Tuning a minibinder against an HK97 gp10 family phage protein

The target was an HK97 gp10 family phage protein from Hyphomicrobiales, possibly a single domain of it.

Target sequence: MARSDNAEFRRRLARLPKAIRDQVSAAIAKDADEWVRLSRAIAPKDPEDGTPLHDSIRHHETDTGGQVVRAGGEATTKPSAGGPFDYAVGQEFGTVNSPAQPFFWPAYRLLKKKFLSRRRSALNKAVKDFNNGR

Starting binder sequence: DFEKKFEEFSEKMDKKMEENYEEQKEEQKKNGKGALSEQKPSPLYIDENGNLKFVADPSPLFDYLKQ

Backbone model:
Amino acid sequence: MARSDNAEFRRRLARLPKAIRDQVSAAIAKDADEWVRLSRAIAPKDPEDGTPLHDSIRHHETDTGGQVVRAGGEATTKPSAGGPFDYAVGQEFGTVNSPAQPFFWPAYRLLKKKFLSRRRSALNKAVKDFNNGR
Amino acid sequence: DFEKKFEEFSEKMDKKMEENYEEQKEEQKKNGKGALSEQKPSPLYIDENGNLKFVADPSPLFDYLKQ
């Protein structure tokens, strides 16, 4: 058996998981961006306080090619009797003194079919490209 | 085949995410503090500083596709 032909075939097979990872990671990044934008649009704004909740909604890439989508942070976190309290969490889930006004999860629910479709297309493209390159 | 496994994973993940959301909502109603610092498989959690986070990591999907 020719070692060079066998080695090239093995290199192509090893690239399939990377090709899938790259395509799905790109889709996840687009999904994260849309989730952030819609959450920001839903999030309540107080013109007297600026937009710390809106600005706290953001995403960043992970070391594994995924995304963290987050709401809250230092600008929305204040001391409380139970320790630091992020009022982005209080906004989403409510507090003993205030009803919930969700902004984060409704954005997910409105977009989740689109996220599924984009990730499915990315997976299918990666597999199709691999099959064509064999 | 990958497409069937992708659909299975996506349905399981959606159910898990809705369950995690309801768990966080219940915990917030009690004391307003996240308690999931040791429950690392959850994609939706409140970290040790109380920040709401969602992690979209493709690694669990890839592990599922390899089965």
């Amino acid at each position: 058996m020719a070692r060079s032909d066998n080695a090239e075939f093995r290199r192509r097979l090893a690239r399939l998981p990377k090709a899938i990872r790259d395509q799905v990671s790109a889709a996840i990044a687009k999904d994260a961006d849309e989730w952030v934008r819609l959450s920001r649009a839903i999030a309540p704004k107080d013109p007297e306080d600026g937009t710390p909740l809106h600005d706290s909604i953001r995403h960043h890439e992970t070391d594994t090619g995924g995304q963290v989508v987050r709401a809250g942070g230092e600008a929305t976190t204040k001391p409380s009797a139970g320790g630091p309290f992020d009022y982005a969490v209080g906004q989403e889930f409510g507090t003993v003194n205030s009803p919930a006004q969700p902004f984060f999860w409704p954005a997910y629910r409105l977009l989740k079919k689109k996220f599924l479709s984009r990730r499915r297309s990315a997976l299918n493209k990666a597999v199709k490209d691999f099959n064509n390159g064999r | 085949d990958f497409e069937k496994k992708f659909e299975e994973f996506s349905e399981k993940m959606d159910k898990k995410m809705e369950e995690n959301y309801e768990e966080q909502k219940e915990e917030q109603k009690k004391n307003g503090k996240g308690a999931l610092s040791e429950q690392k498989p959850s994609p939706l959690y409140i970290d040790e500083n109380g920040n709401l986070k969602f992690v979209a990591d493709p690694s669990p999907l890839f592990d599922y596709l390899k089965q």

All structures and binding effects here were computed, and none was measured in an experiment.

The 67-residue binder laid its first helix along the target's R120, K112, W105 and F93. Its second strand paired with the target's backbone at Q67, V69 and A71, and its second helix rested near the target's I20, R21 and V24. Each candidate was built on and compared with the reference, the best design up to that point. Mutations always refer to the binder.

1. E7→N, in the first helix, left predicted binding about the same. E7 had formed a salt bridge with the target's R120, which the shorter, neutral asparagine hardly reached. The binder's E3 moved against R120, perhaps compensating. The starting design remained the reference.

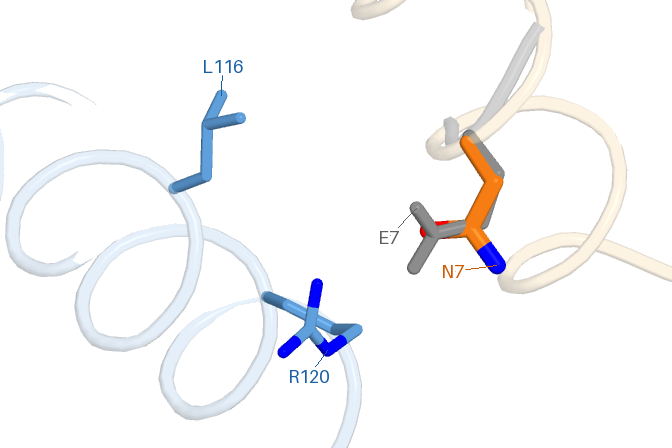
E7→N beside the target's L116 and R120, with the old side chain gray, the new one orange and target residues blue. Dashes in these pictures mark polar contacts in a single prediction; only those that persist from model to model count as bonds in the text.

2. K53→R, in the second strand, performed on a par with the reference in silico. Lysine had lain against the target's R70 despite their shared positive charge. Arginine lost that packing and kept the like charge nearby, so it was not adopted.

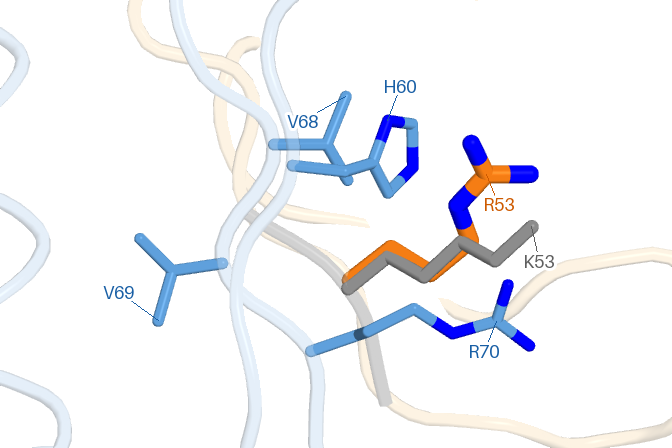
K53→R with the target's H60, V68, V69 and R70.

3. Q28→F, in the first helix, was predicted to bind better. Glutamine had rested on the target's V89 and F93; phenylalanine kept both and also reached F85 and G90. A broad nonpolar ring probably covered this hydrophobic patch more fully than a polar amide could. The candidate became the reference.

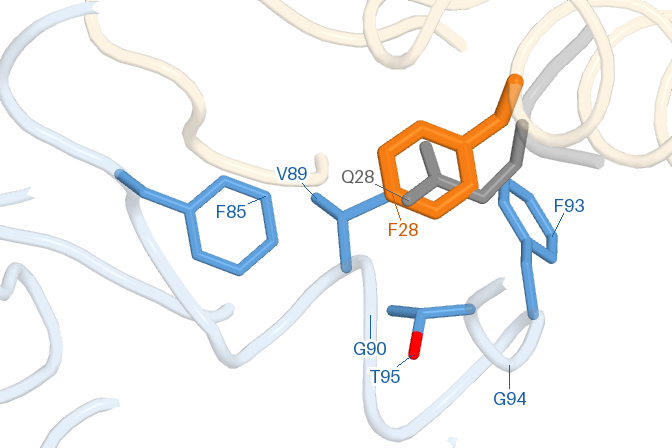
Q28→F with the target's F85, V89, G90 and F93.

4. M17→A, also in the first helix, was computed to be favorable and was carried forward. Methionine had touched the target's W105 and Y108, whereas alanine touched only W105. Meanwhile, the binder's F54 gained contact with W105, and its D57 hydrogen-bonded to the target's T62. Removing bulk may have let the surrounding groups settle more closely.

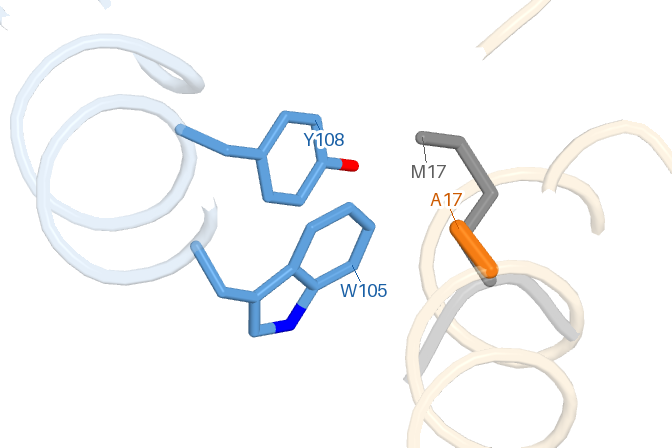
M17→A beside the target's W105 and Y108.

5. L44→F in the first strand, with S59→K in the second helix, outperformed the reference in silico and replaced it. In the reference, L44 had touched the target's F104; phenylalanine met F93, F104 and W105, an aromatic cluster well suited to another ring. Serine and lysine at 59 both merely grazed the target's T64. The contacts pointed toward F44, although neither mutation was tested alone.

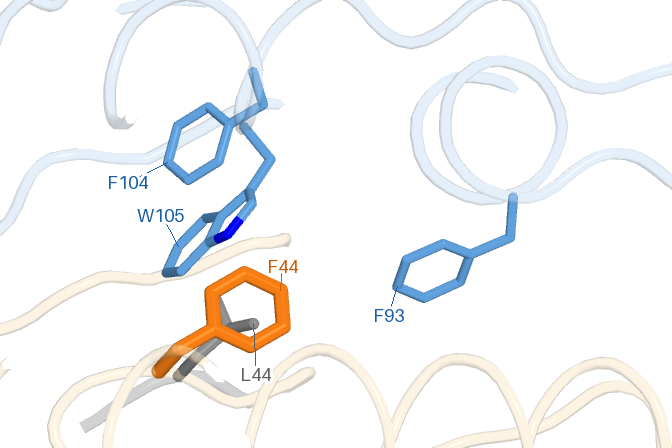
L44→F among the target's F93, F104 and W105.

6. A17→L with F44→M was predicted to bind far worse, and both were discarded. Leucine reached the target's Y108, as M17 once had, while the binder's F54 lost its contact there. Methionine at 44 retained the target's F104 and W105 but not F93. Renewed crowding at 17, loss of the ring at 44, or both could have been responsible.

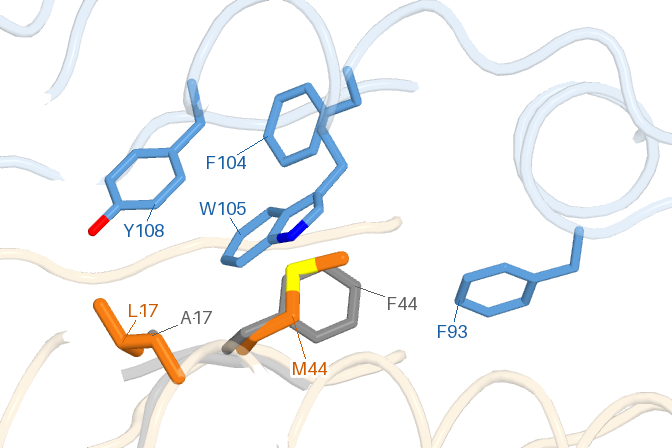
F44→M and A17→L with the target's F93, F104, W105 and Y108.

7. F54→L and A56→L, in the second strand, together gave what was expected to be a much weaker binder. Both positions kept their backbone hydrogen bonds. L54 still met the target's W35, F104 and W105 but fell short of Y108, while L56 added contacts with I28, A32 and Q67. The binder's neighboring D57 lost its hold on the target's T62, T64 and G66, suggesting that the added bulk displaced the loop. The reference stood.

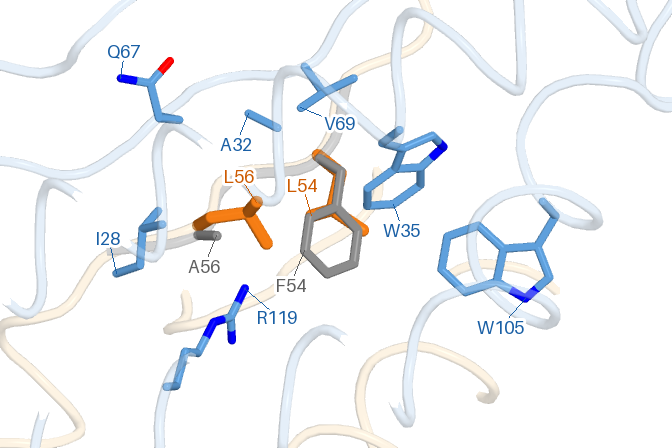
F54→L and A56→L with the target's I28, A32, W35, Q67, V69 and W105.

8. F2→L, at the start of the first helix, was computed to be roughly neutral and was not kept. F2 had no persistent target contact in this reference, whereas leucine touched the target's F9 and L123. These peripheral contacts apparently added little.

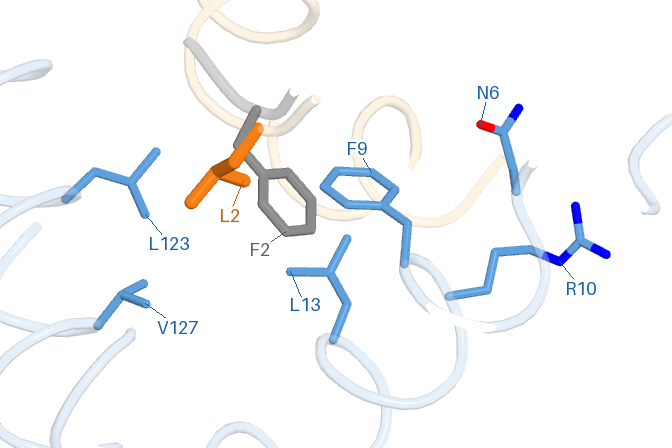
F2→L near the target's F9, L13, L123 and V127.

9. F44→A combined with K59→R underperformed badly in silico, leaving the reference in place. Alanine kept only the target's W105, giving up F93 and F104. Arginine lay against the target's T64, but the binder's D57 lost its contacts with T62 and T64. A gap in the aromatic cluster was a plausible cause, though the arginine could not be excluded.

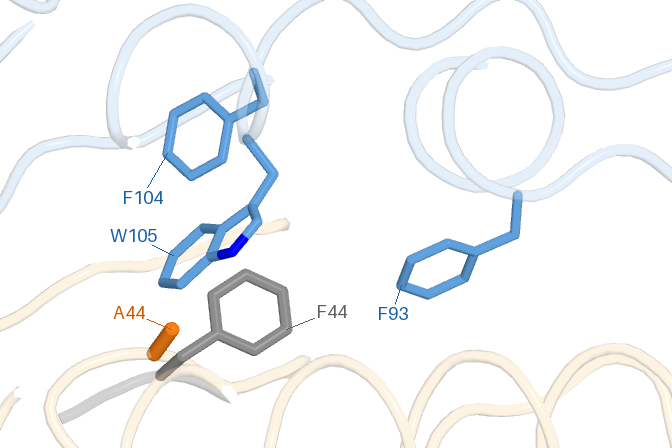
F44→A with the target's F93, F104 and W105.

10. The candidate carrying F2→L, F44→L and K53→V was predicted to bind worse and was set aside. L2 touched the target's L123, and L44 retained only W105 of the aromatic cluster. Valine at 53 lost the target's V68 but removed the like charge beside R70, which formed a salt bridge with the binder's D47. That electrostatic relief seemingly failed to offset the reduced packing.

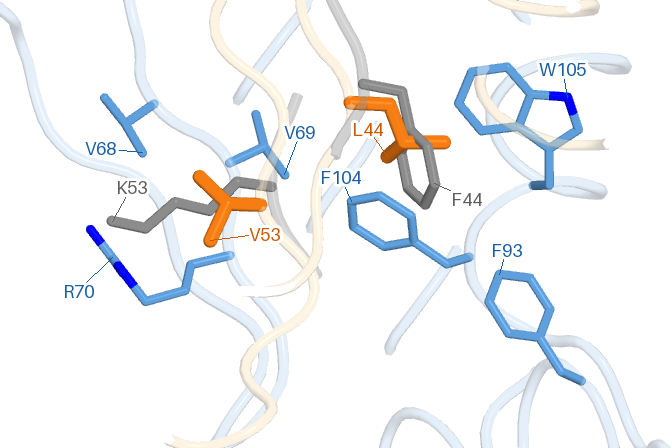
K53→V and F44→L with the target's V68, R70, F93, F104 and W105.

11. G34→P, N49→D and F62→L jointly produced an expected stronger binder, which became the reference. Loop position 34 made no lasting target contact before or after, and loop position 49 only brushed the target's D86 in either form. In the second helix, F62 had rested on the target's R21 and V24; leucine instead met P17, I20 and R21, while the binder's P58 and L61 took up V24. The helix may have seated better, or proline may have stiffened its loop, but the effects could not be separated.

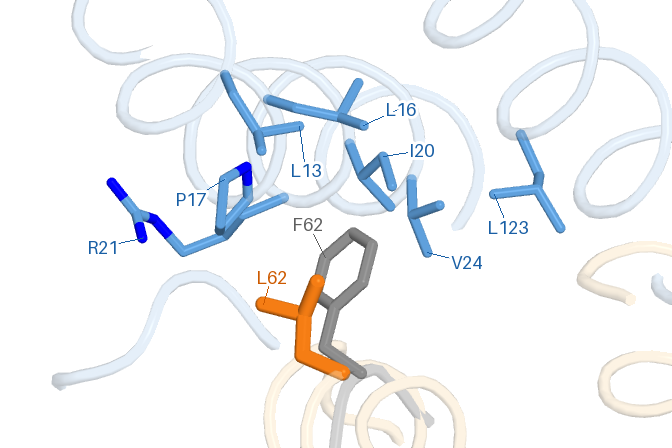
F62→L with the target's P17, I20, R21 and V24.

12. F28→Q with F44→L, restoring both starting residues, was computed to be strongly unfavorable and was dropped. Glutamine kept the target's F93 but lost F85, V89 and G90. Leucine touched the target's F104 and W105, as F44 did in this reference, but the binder's F54 lost F104 and Y108. The result fitted the isolated gain from F28 in candidate 3, without establishing the share due to position 44.

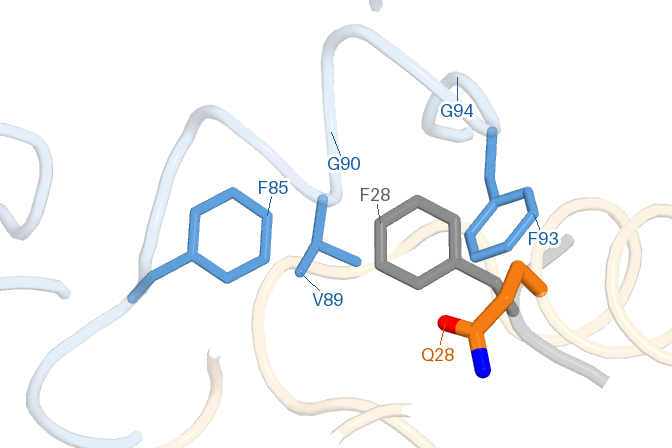
F28→Q with the target's F85, V89, G90, F93 and G94.

13. F6→W in the first helix and L52→V in the second strand underperformed in silico, so neither was retained. Tryptophan met the same target residues as phenylalanine: L116, R119, R120 and L123. Valine preserved the backbone hydrogen bond to the target's A71 but no longer packed against A71 or E92. Its shorter reach may have mattered, as might a less comfortable fit for the larger ring at 6.

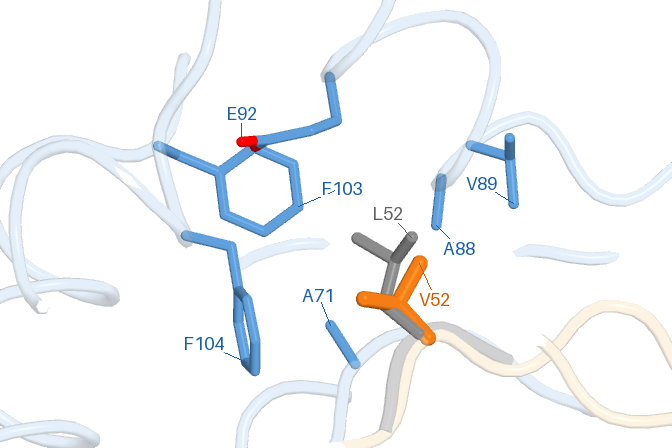
L52→V with the target's A71, V89, E92 and F104.

14. With D14→S, Y21→V and K53→F, the binder was expected to be far weaker, and the reference was unchanged. Serine gave up aspartate's salt bridge to the target's K112 and hydrogen bond to Y108. Valine kept the target's W105 but lost F93 and E92, including tyrosine's hydrogen bond. F53 lay on the target's V68 and R70 without lysine's like charge. The losses along the first helix offered the likeliest explanation.

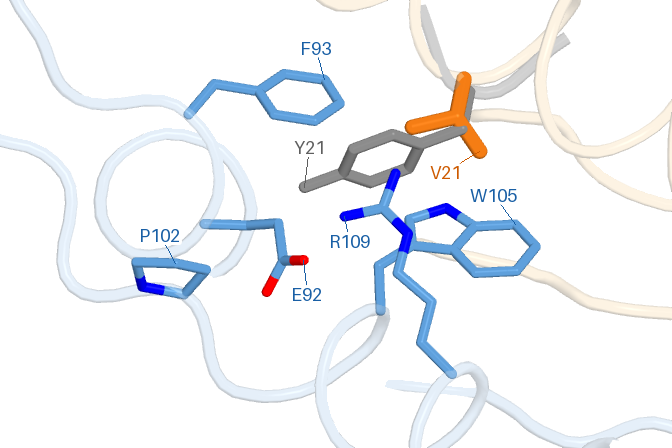
Y21→V with the target's E92, F93 and W105.

15. Y21→F, L52→I and F54→D together were predicted to bind much worse and were rejected. Lacking a hydroxyl, F21 could not hydrogen-bond to the target's E92, though it still met F93 and W105. Isoleucine kept most of leucine's contacts, apart from packing on the target's A71. Aspartate maintained strand pairing and touched the target's W35, but lost F104, W105 and Y108. Placing a charge among these rings was probably costly, although it was not tested alone.

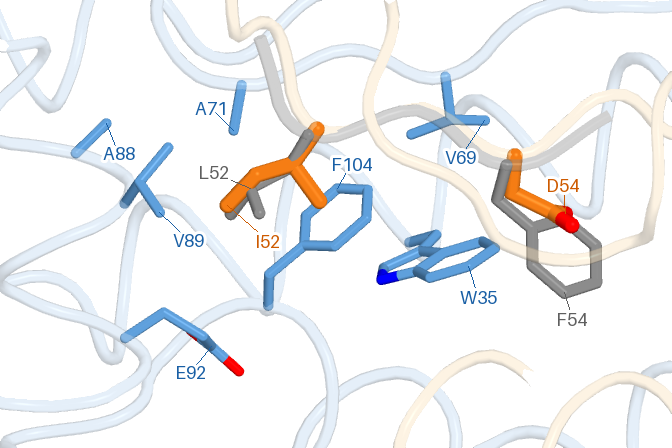
L52→I and F54→D with the target's W35, V69, A71, V89, E92 and F104.

16. F2→L with L61→M outperformed the reference in silico and was adopted. In this reference F2 lay on the target's L16, I20 and V127, whereas leucine only skimmed I20, L123 and V127. Methionine in the second helix touched the target's V24, just as leucine had. The binder's E3 gained a salt bridge to the target's R120, which may have helped, but the mutated residues' own contacts did not explain the gain.

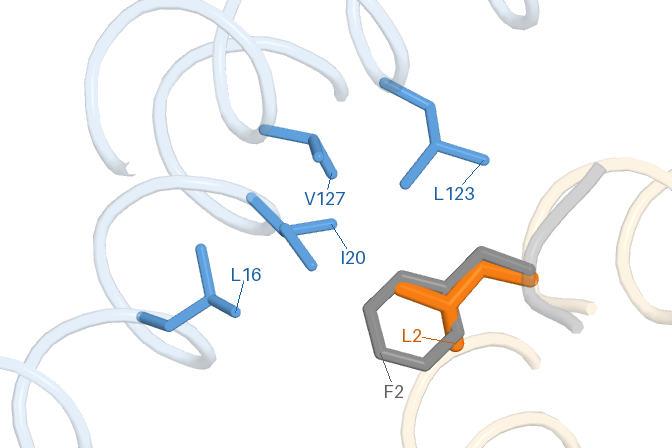
F2→L near the target's L16, I20, L123 and V127.

Candidate 16 was the best overall, with a confidently modelled interface, and was predicted to bind far better than the starting design. It carried F2→L, M17→A, Q28→F, G34→P, L44→F, N49→D, S59→K, L61→M and F62→L.

Final binder sequence: DLEKKFEEFSEKMDKKAEENYEEQKEEFKKNGKPALSEQKPSPFYIDEDGNLKFVADPKPMLDYLKQ

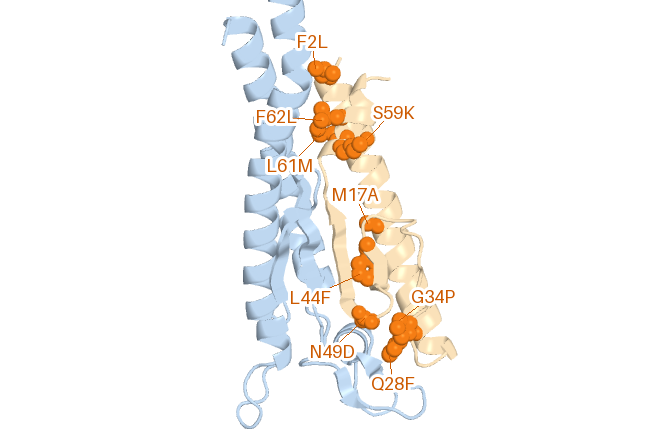
The final complex, with the target pale blue, the binder pale orange and side chains that differ from the start as orange spheres.

For this target, the predictions favored aromatic packing around its F93, F104 and W105, beside a binder strand paired with its Q67, V69 and A71. The clearest evidence supported phenylalanine at binder position 28 and a small alanine at 17. Combined mutations also pointed to phenylalanine at 44 and 54, leucine at 52, alanine at 56 and tyrosine at 21, whose hydroxyl reached the target's E92.

Around that core, the favored design set acidic residues at 3, 7, 14, 18 and 22 against the target's R109, K112 and R120, although the charge at 7 appeared dispensable. The binder's F6 covered the target's L116 and L123, and its M61 and L62 met V24 and I20. The predictions argued against extra bulk at 17 or 56, smaller or nonaromatic side chains at 21, 28, 44 and 54, and especially a charge at 54, with the caution that most of these substitutions were assessed only in combination.